Minibinder variants against a bacterial Uma2 family endonuclease

Target, a Uma2 family endonuclease: MAEVAQKVLTWDEYVRGEPADLERYEIVDGVVIELPAPSVGHQRVVRRLLRLLEDFVSSRNLGEVLPAPLDVVVQQNPVRTRQPDLLFVRAENVPILESQQERLEFAPDLVIEVLSPSDSVSELFKKLSDYHRIGVKEVWLVNLLAKTVEVLVWRRDDWELVGVFKETEIVQSRVLSELSLPVVQIFEGA

Starting binder: QFKFVSPRQFGEIRQAQFRFLEDNEQAVISQGGSPEEVARIRAYKAREKADFAELERAFRAEKAQ

The two are predicted to dock like this:
Amino acid sequence: MAEVAQKVLTWDEYVRGEPADLERYEIVDGVVIELPAPSVGHQRVVRRLLRLLEDFVSSRNLGEVLPAPLDVVVQQNPVRTRQPDLLFVRAENVPILESQQERLEFAPDLVIEVLSPSDSVSELFKKLSDYHRIGVKEVWLVNLLAKTVEVLVWRRDDWELVGVFKETEIVQSRVLSELSLPVVQIFEGA
Amino acid sequence: QFKFVSPRQFGEIRQAQFRFLEDNEQAVISQGGSPEEVARIRAYKAREKADFAELERAFRAEKAQ
């Protein structure tokens, strides 16, 4: 039958609660795309990052770190959303979360994507483009296979590579400029 | 589809993608991947580069308008 006939969500349908029975998804041109269940390795890396970053930011009152699932709205018409594995909102923007409990309709300051070798480069391009267009300041690309962290920083008109940090190195962040995070701690026992 | 992407930003995203592919191949090699595993990651890398080349052609066509 027409198993490829896909519903295109309007903004009104989305804010009223669609998709109702999915938690891990993205919306591209109004079409809901269910995300696959993550691997154990992915979840261990996300857990370690969440703990290490939360310890750092909360002790210094820098803001708030939040894990997926949580929608970040890229565009309302047609509906476009992303669910980064982790995001950071700096302290001066945390009050916005009080009025945006269901989804973020503003850019987090830092987005972290934990990638496996099965991830498509063209899909990653689309994610990076989306984060840039809404004003995300910094993106980490965490490579599960290679055990690296790549840090990209966006400026108003430009993008620059901060670095690709390997297991023997320390992640350098512009958004979290005082962070000292040895890459090996992210991938412990991998 | 490229409305918010400058040529410089496109180039920087391309470099990030190619680093990802290169790093994956090197990881398989350094972790002692079999000749079959190395061949598989190299084939994957080639296919992804070809897919990105198609994306780049679309980008250039859109920016030429």
């Amino acid at each position: 039958m027409a198993e490829v006939a896909q519903k295109v969500l309007t903004w009104d349908e989305y804010v009223r609660g669609e998709p109702a029975d999915l938690e891990r998804y993205e919306i591209v041109d109004g079409v809901v795309i269910e995300l696959p269940a993550p691997s154990v390795g992915h979840q261990r890396v996300v857990r370690r990052l969440l703990r290490l970053l939360e310890d750092f930011v909360s002790s210094r009152n820098l803001g708030e770190v939040l894990p997926a699932p949580l929608d970040v709205v890229v565009q309302q018409n047609p509906v476009r959303t992303r669910q980064p594995d982790l995001l950071f909102v700096r302290a001066e923007n945390v009050p916005i979360l009080e009025s945006q409990q269901e989804r973020l309709e503003f850019a987090p300051d830092l987005v972290i994507e934990v990638l496996s070798p099965s991830d498509s480069v063209s899909e990653l391009f689309k994610k990076l483009s989306d984060y840039h267009r809404i004003g995300v300041k910094e993106v980490w690309l965490v490579n599960l296979l290679a055990k690296t962290v790549e840090v990209l920083v966006w400026r108003r008109d430009d993008w620059e590579l901060v670095g690709v940090f390997k297991e023997t190195e320390i992640v350098q962040s512009r958004v979290l400029s005082e962070l000292s995070l040895p890459v090996v701690q992210i991938f412990e026992g991998a | 589809q490229f409305k918010f992407v400058s040529p410089r930003q496109f180039g920087e995203i391309r470099q990030a993608q190619f680093r990802f592919l290169e790093d994956n191949e090197q990881a398989v090699i350094s972790q002692g991947g079999s000749p079959e595993e190395v061949a598989r990651i190299r084939a994957y890398k080639a296919r992804e580069k070809a897919d990105f080349a198609e994306l780049e052609r679309a980008f250039r066509a859109e920016k030429a308008q």

All structures and binding effects described here are computed predictions, and none has been measured in a laboratory.

A16I, compared with the starting binder, is predicted to bind far more strongly. In the binder's first helix, A16 only grazes target E150 and L152, whereas I16 packs against target L128 and L152. The larger side chain probably fills a hydrophobic space that alanine leaves open, outweighing some lost packing by binder Q9, R19 and F52. The substitution is carried forward.

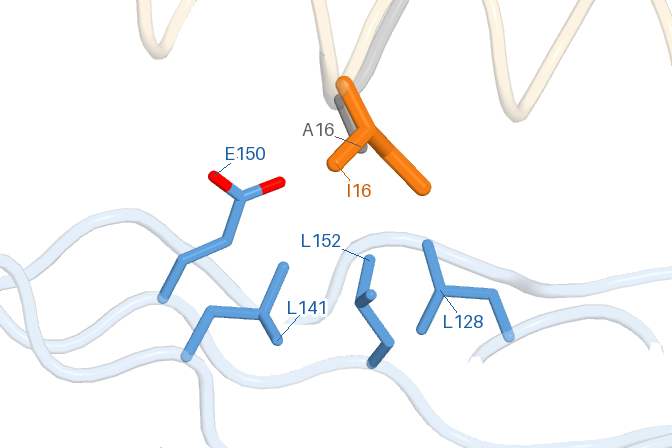
A16I beside target L128, L141, E150 and L152, with the old side chain in gray, the new one in orange and target residues in blue. These views use one predicted model apiece and draw its polar contacts as dashes; the description keeps to bonds found in a majority of the models.

L21F is annotated as affinity-neutral in the prediction. Leucine and phenylalanine at this first-helix position both rest on target V121, so the ring appears to add little to an existing hydrophobic contact. The best design so far keeps L21.

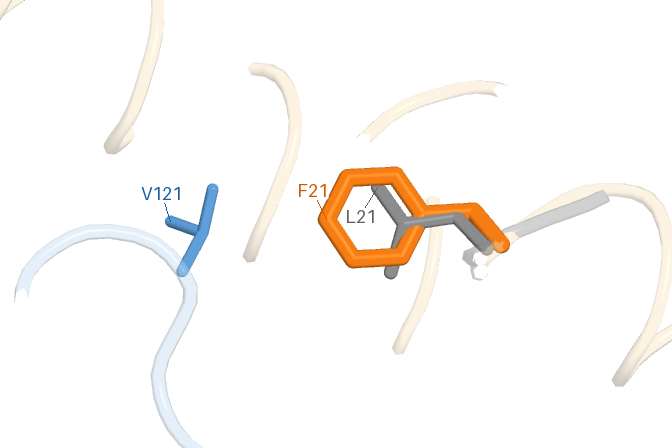
L21F beside target V121.

For Q9K/A27G, the computed call is that binding is down. In the first helix, Q9 hydrogen-bonds to target H132, while K9 only brushes target D158, W159 and E160. Farther along, glycine gives up the packing of A27 on target L145 and A146 and may also loosen the helix. The binder adopts a different pose, and either substitution could be responsible. Neither is kept.

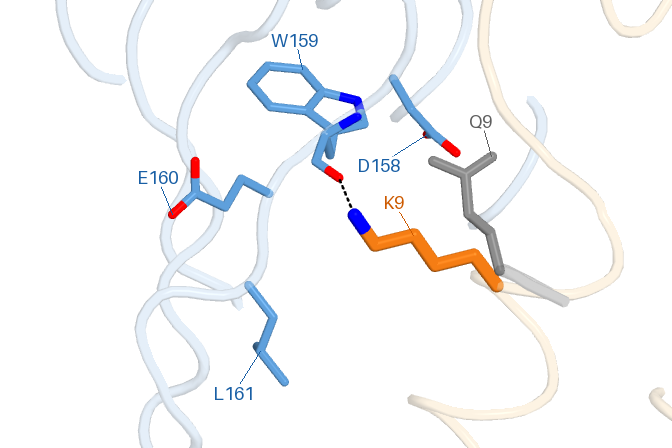
Q9K near target D158, W159, E160 and L161, with the old binder laid onto the new pose.

The predicted effect of F4P on binding is detrimental. F4, in the loop before the binder's first helix, lies against target R133, and proline makes no lasting contact. It lacks a flat face to lay on the arginine and restricts the backbone, either of which could explain the loss. F4 stays.

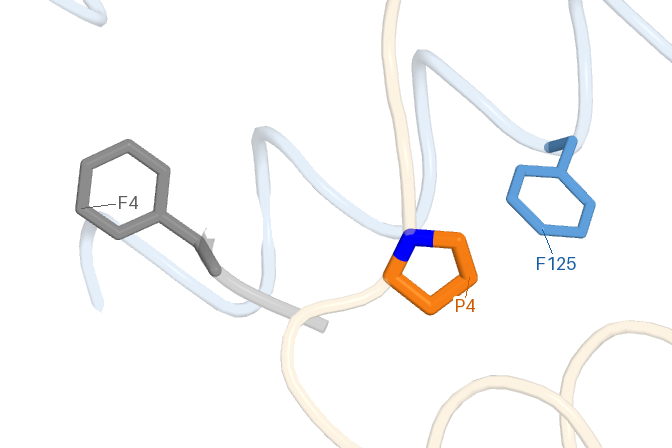
F4P with target F125, the old binder overlaid on the new pose.

With I16A/Q17R/N24H/F52W, the binder is expected to bind far less strongly. The substitutions replace I16 on target L128 and L152, Q17 on target V121 and L124, N24 with its hydrogen bond to target N143, and second-helix F52 on target V121. The variant cannot be placed reliably, so its contacts are unknown. Undoing A16I probably contributes, but the share of the other substitutions is unclear. All are dropped.

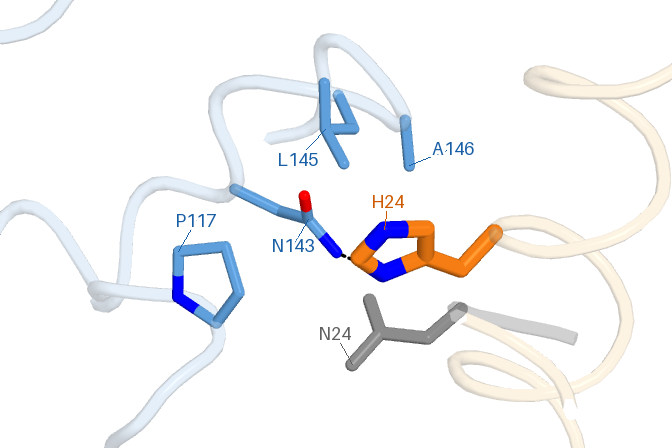
N24H with target P117, N143, L145 and A146.

The binder with E48K is a far weaker predicted hit than the best design so far. From the second helix, E48 hydrogen-bonds to the backbone of target V121. Lysine still touches V121 but cannot accept a hydrogen bond, and binder Y44 also loses its bond to the backbone of target D119. These polar losses are the likely cause, and E48 is retained.

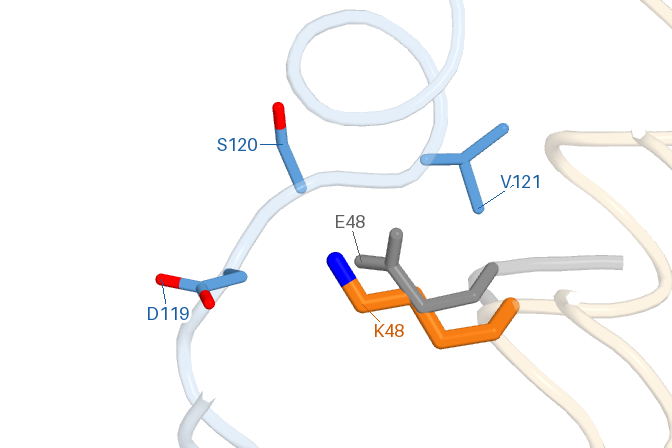
E48K beside target D119, S120 and V121.

I16N, against the best design so far, is modelled as far weaker. Isoleucine sits on target L128 and L152, while the asparagine variant has no dependable pose. A polar amide is probably a poor partner for these leucines. Together with the alanine comparison, this suggests that the position needs both bulk and hydrophobicity, and I16 stays.

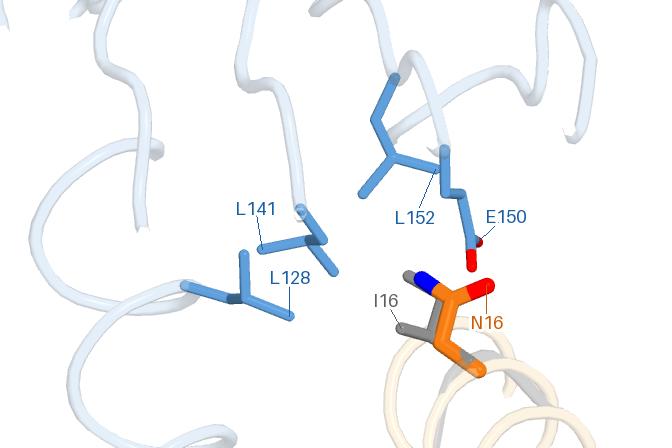
I16N among target L128, L141, E150 and L152, with the variant laid onto the earlier design's pose.

The computed annotation for F4H is affinity-neutral. Histidine lies against target R133 as phenylalanine does. Set beside the proline result, this suggests that a flat aromatic ring serves in this loop even when it is polar. The best design so far is unchanged.

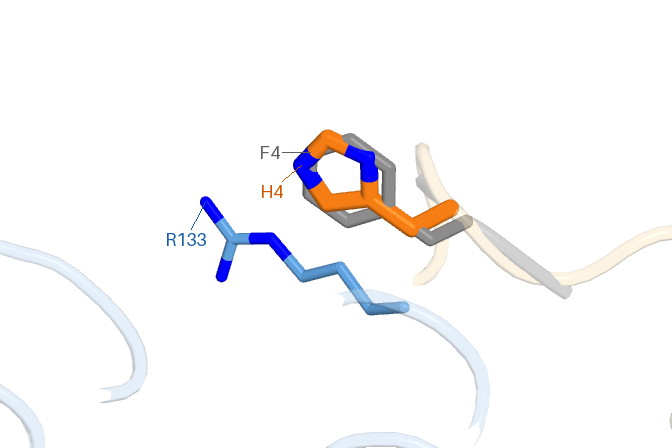
F4H beside target R133.

The call for D23L is that predicted binding is up. This first-helix position lies at the rim of the interface, where aspartate skims target N143, A146 and V164, and leucine skims those and T148. Such light contacts do not explain the gain well. Leucine may help by removing a charge near uncharged residues or by favoring the helix. Elsewhere, binder I13 gains packing on target S129 and binder F52 on target F125. D23L is carried forward.

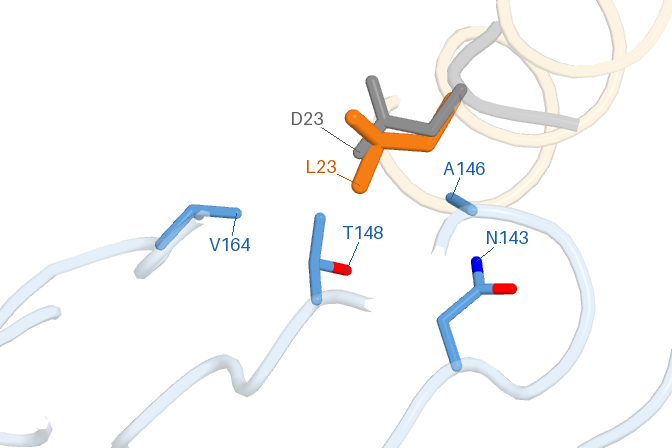
D23L near target N143, A146, T148 and V164.

The modelled effect of R8Y/F10Y is strongly detrimental. Early in the first helix, R8 lies against the acidic target residues D157 and D158, which Y8 hardly reaches. Y10 keeps the contact of F10 with target F125. Binder F4 also loses target R133, and binder Y44 loses target P117. Removing a positive charge beside the aspartates is a plausible cause, though the added hydroxyl at position 10 may also cost something. Neither substitution is kept.

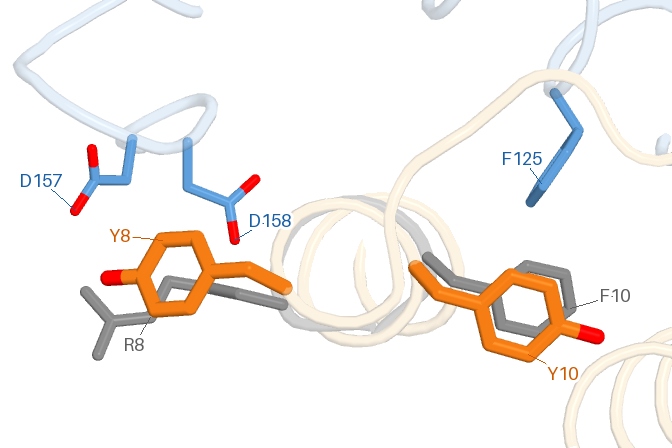
R8Y/F10Y with target F125, D157 and D158.

If the binder carries L23P, it is expected to bind far less strongly. L23 makes only glancing contact with the target, yet the proline variant has no reliable pose. Proline lacks the backbone NH needed for helical hydrogen bonding, so it probably distorts the helix that holds most of the interface. L23 stays.

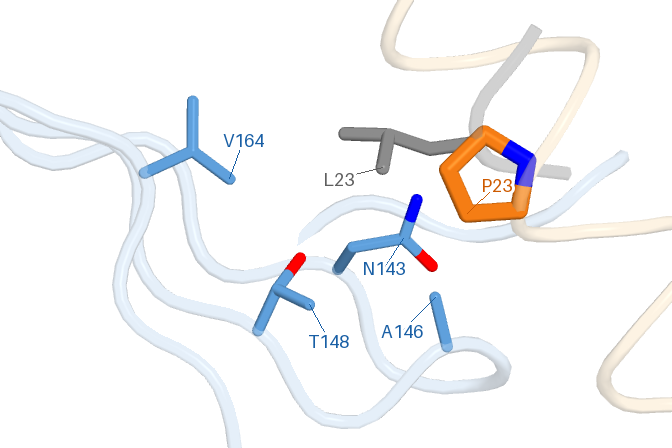
L23P with target N143, A146, T148 and V164.

The binder with R19V/I41A is predicted to be a much weaker hit than the best design so far. R19, in the first helix, forms a salt bridge with target E150 and leans on target L161, while I41, in the second, only grazes target P117 and L145. No trustworthy placement emerges for the variant. The lost salt bridge is a likely contributor, but a smaller residue at position 41 could also weaken the binder's fold. Both substitutions are dropped.

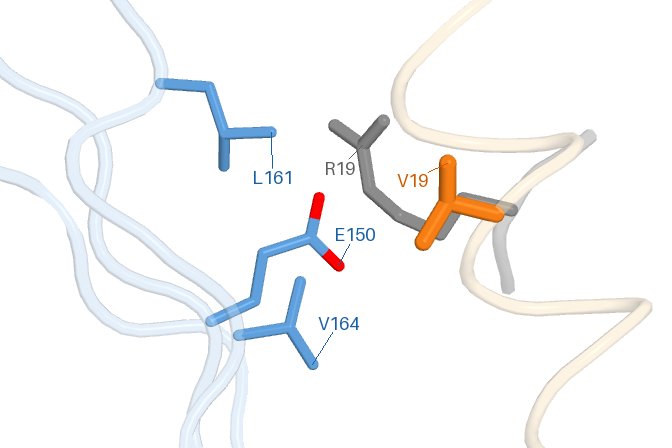
R19V with target E150, L161 and V164.

Q9L/E12R, compared with the best design so far, is predicted to be stronger. In the first helix, E12 holds a negative charge close to target D158, whereas R12 forms a salt bridge with it and hydrogen-bonds to the backbone of target W159. L9 keeps the packing of Q9 on target H132 and its backbone bond to target D157, and adds packing on D157 and D158. Turning repulsion into attraction and fitting this loop more closely could both help, though neither is tested alone. The pair is carried forward.

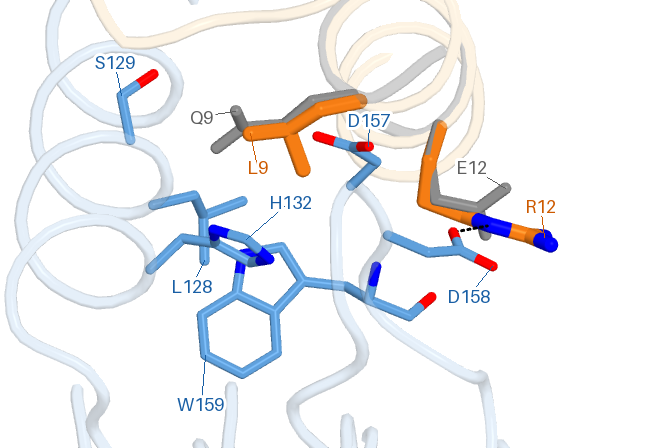
Q9L/E12R with target residues including H132, D157, D158 and W159.

R19D is annotated as strongly affinity-reducing in the prediction. The arginine's salt bridge to target E150 and its packing on target L161 disappear, aspartate finds no steady partner, and the pose shifts. A short acidic side chain probably both falls short of L161 and repels E150. This single substitution supports the importance of R19, which stays.

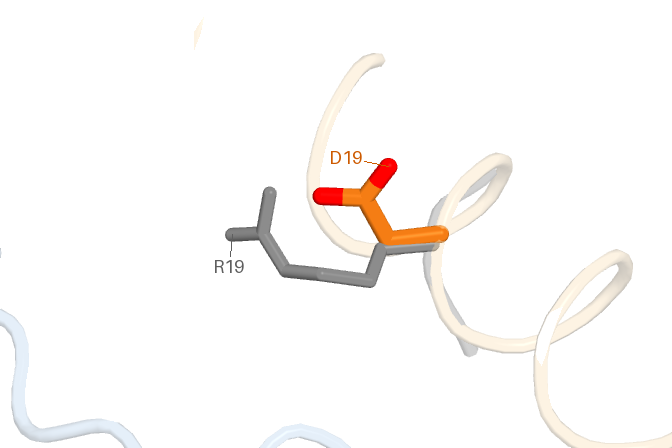
R19D with the old binder laid onto the new pose and no target residue near enough to draw.

For R8D/L9M/I13Y/L55V, the call is that modelled binding is down. D8 loses the salt bridge of R8 to target D158, and M9 keeps the packing of L9 but not its backbone bond to target D157. Y13 reaches target S129 and W159 in addition to F125 and L128, while V55, in the second helix, still meets F125. Losses at the acidic loop may outweigh the wider contact of Y13, but the effects cannot be separated. None is kept.

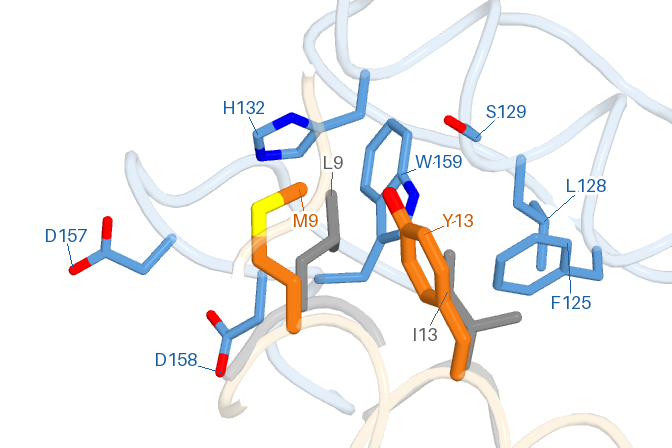
I13Y and L9M with target F125, L128, S129, H132, D157, D158 and W159.

The computed effect of L9I/F10Y is detrimental. I9 touches target H132, D157 and D158 as leucine does, but the backbone bond to D157 is gone. Y10 remains on target F125. Isoleucine branches closer to the backbone and may fit the loop less well, although F10Y appears in an earlier weaker design too and could share the blame. L9 and F10 stay.

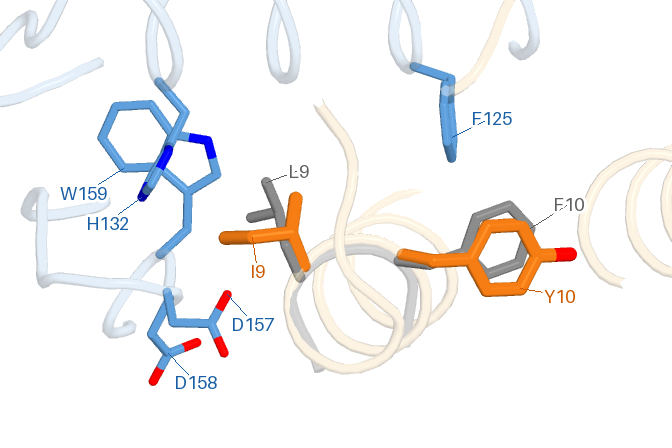
L9I/F10Y with target F125, H132, D157, D158 and W159.

With F4H/Q17V/Y44R/A46E, the binder is expected to bind more strongly. V17 gives up the hydrogen bond of Q17 to the backbone of target V121 but still packs on V121, L124 and F125, a nonpolar patch that plausibly suits valine. In the second helix, Y44 bonds to the backbone of target S118 and D119, and R44 to that of P117 and S118. H4, neutral when tried alone, stays on target R133, and binder position 46 has no steady contact before or after. No single substitution can be credited, and all four are carried forward.

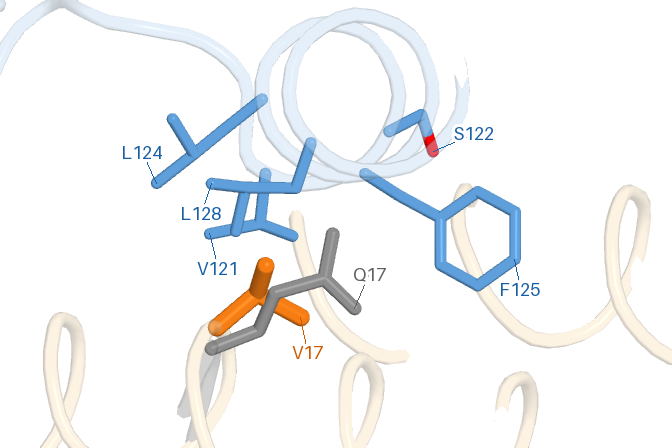
Q17V among target V121, S122, L124, F125 and L128.

The binder with S30R/E48N is a predicted hit comparable to the best design so far. In the first helix, S30 has no lasting contact and R30 only brushes target A146. N48 preserves the hydrogen bond of E48 to the backbone of target V121, while binder R44 trades its backbone bonds for packing on target P117. Alongside E48K, this suggests that accepting a hydrogen bond matters more at position 48 than negative charge, although the two substitutions could offset each other. Neither is adopted.

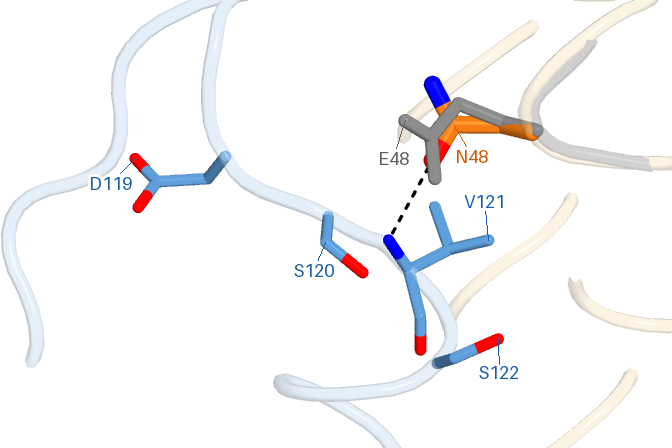
E48N beside target D119, S120, V121 and S122.

The best design overall carries F4H/Q9L/E12R/A16I/Q17V/D23L/Y44R/A46E. It is predicted to bind far more strongly than the starting binder, with a confidently modelled interface.

Final binder: QFKHVSPRLFGRIRQIVFRFLELNEQAVISQGGSPEEVARIRARKEREKADFAELERAFRAEKAQ

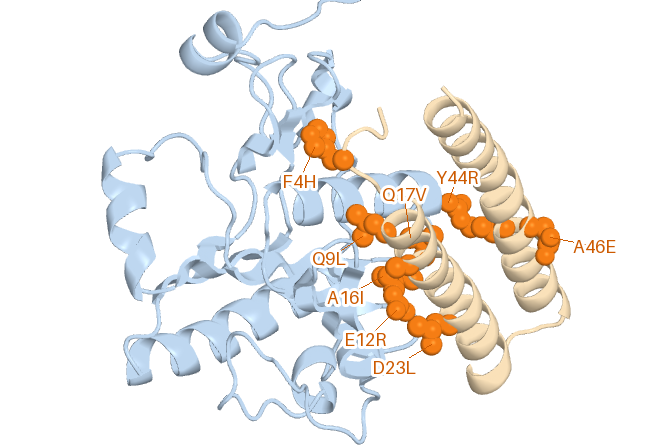
The final complex, with the target in pale blue, the binder in pale orange and side chains that differ from the start as orange spheres.

The predictions favor a binder whose first helix lays a hydrophobic face across target V121, L124, F125, L128, L152 and W159. The clearest preference is for a bulky nonpolar residue at binder position 16, where isoleucine far outperforms alanine and asparagine. Binder F10, I13, V17, F20 and L21 extend this face, joined by F52 and L55 from the second helix. At the edges, the favored designs have an aromatic ring at position 4 against target R133, and leucine at positions 9 and 23.

Around that face, the predictions favor arginines opposite the target's acids: binder R19 at target E150 and, on evidence from combined substitutions only, binder R8 and R12 at target D158. They also favor a hydrogen-bond acceptor at binder position 48 for the backbone of target V121, and the best design has binder N24 bonded to target N143 and binder R44 to the backbone of target P117 and S118. They argue against acidic residues facing E150 or D158, a small or polar residue at binder position 16, lysine at 48, and proline at 4 or 23, even where the residue it replaces has little contact with the target.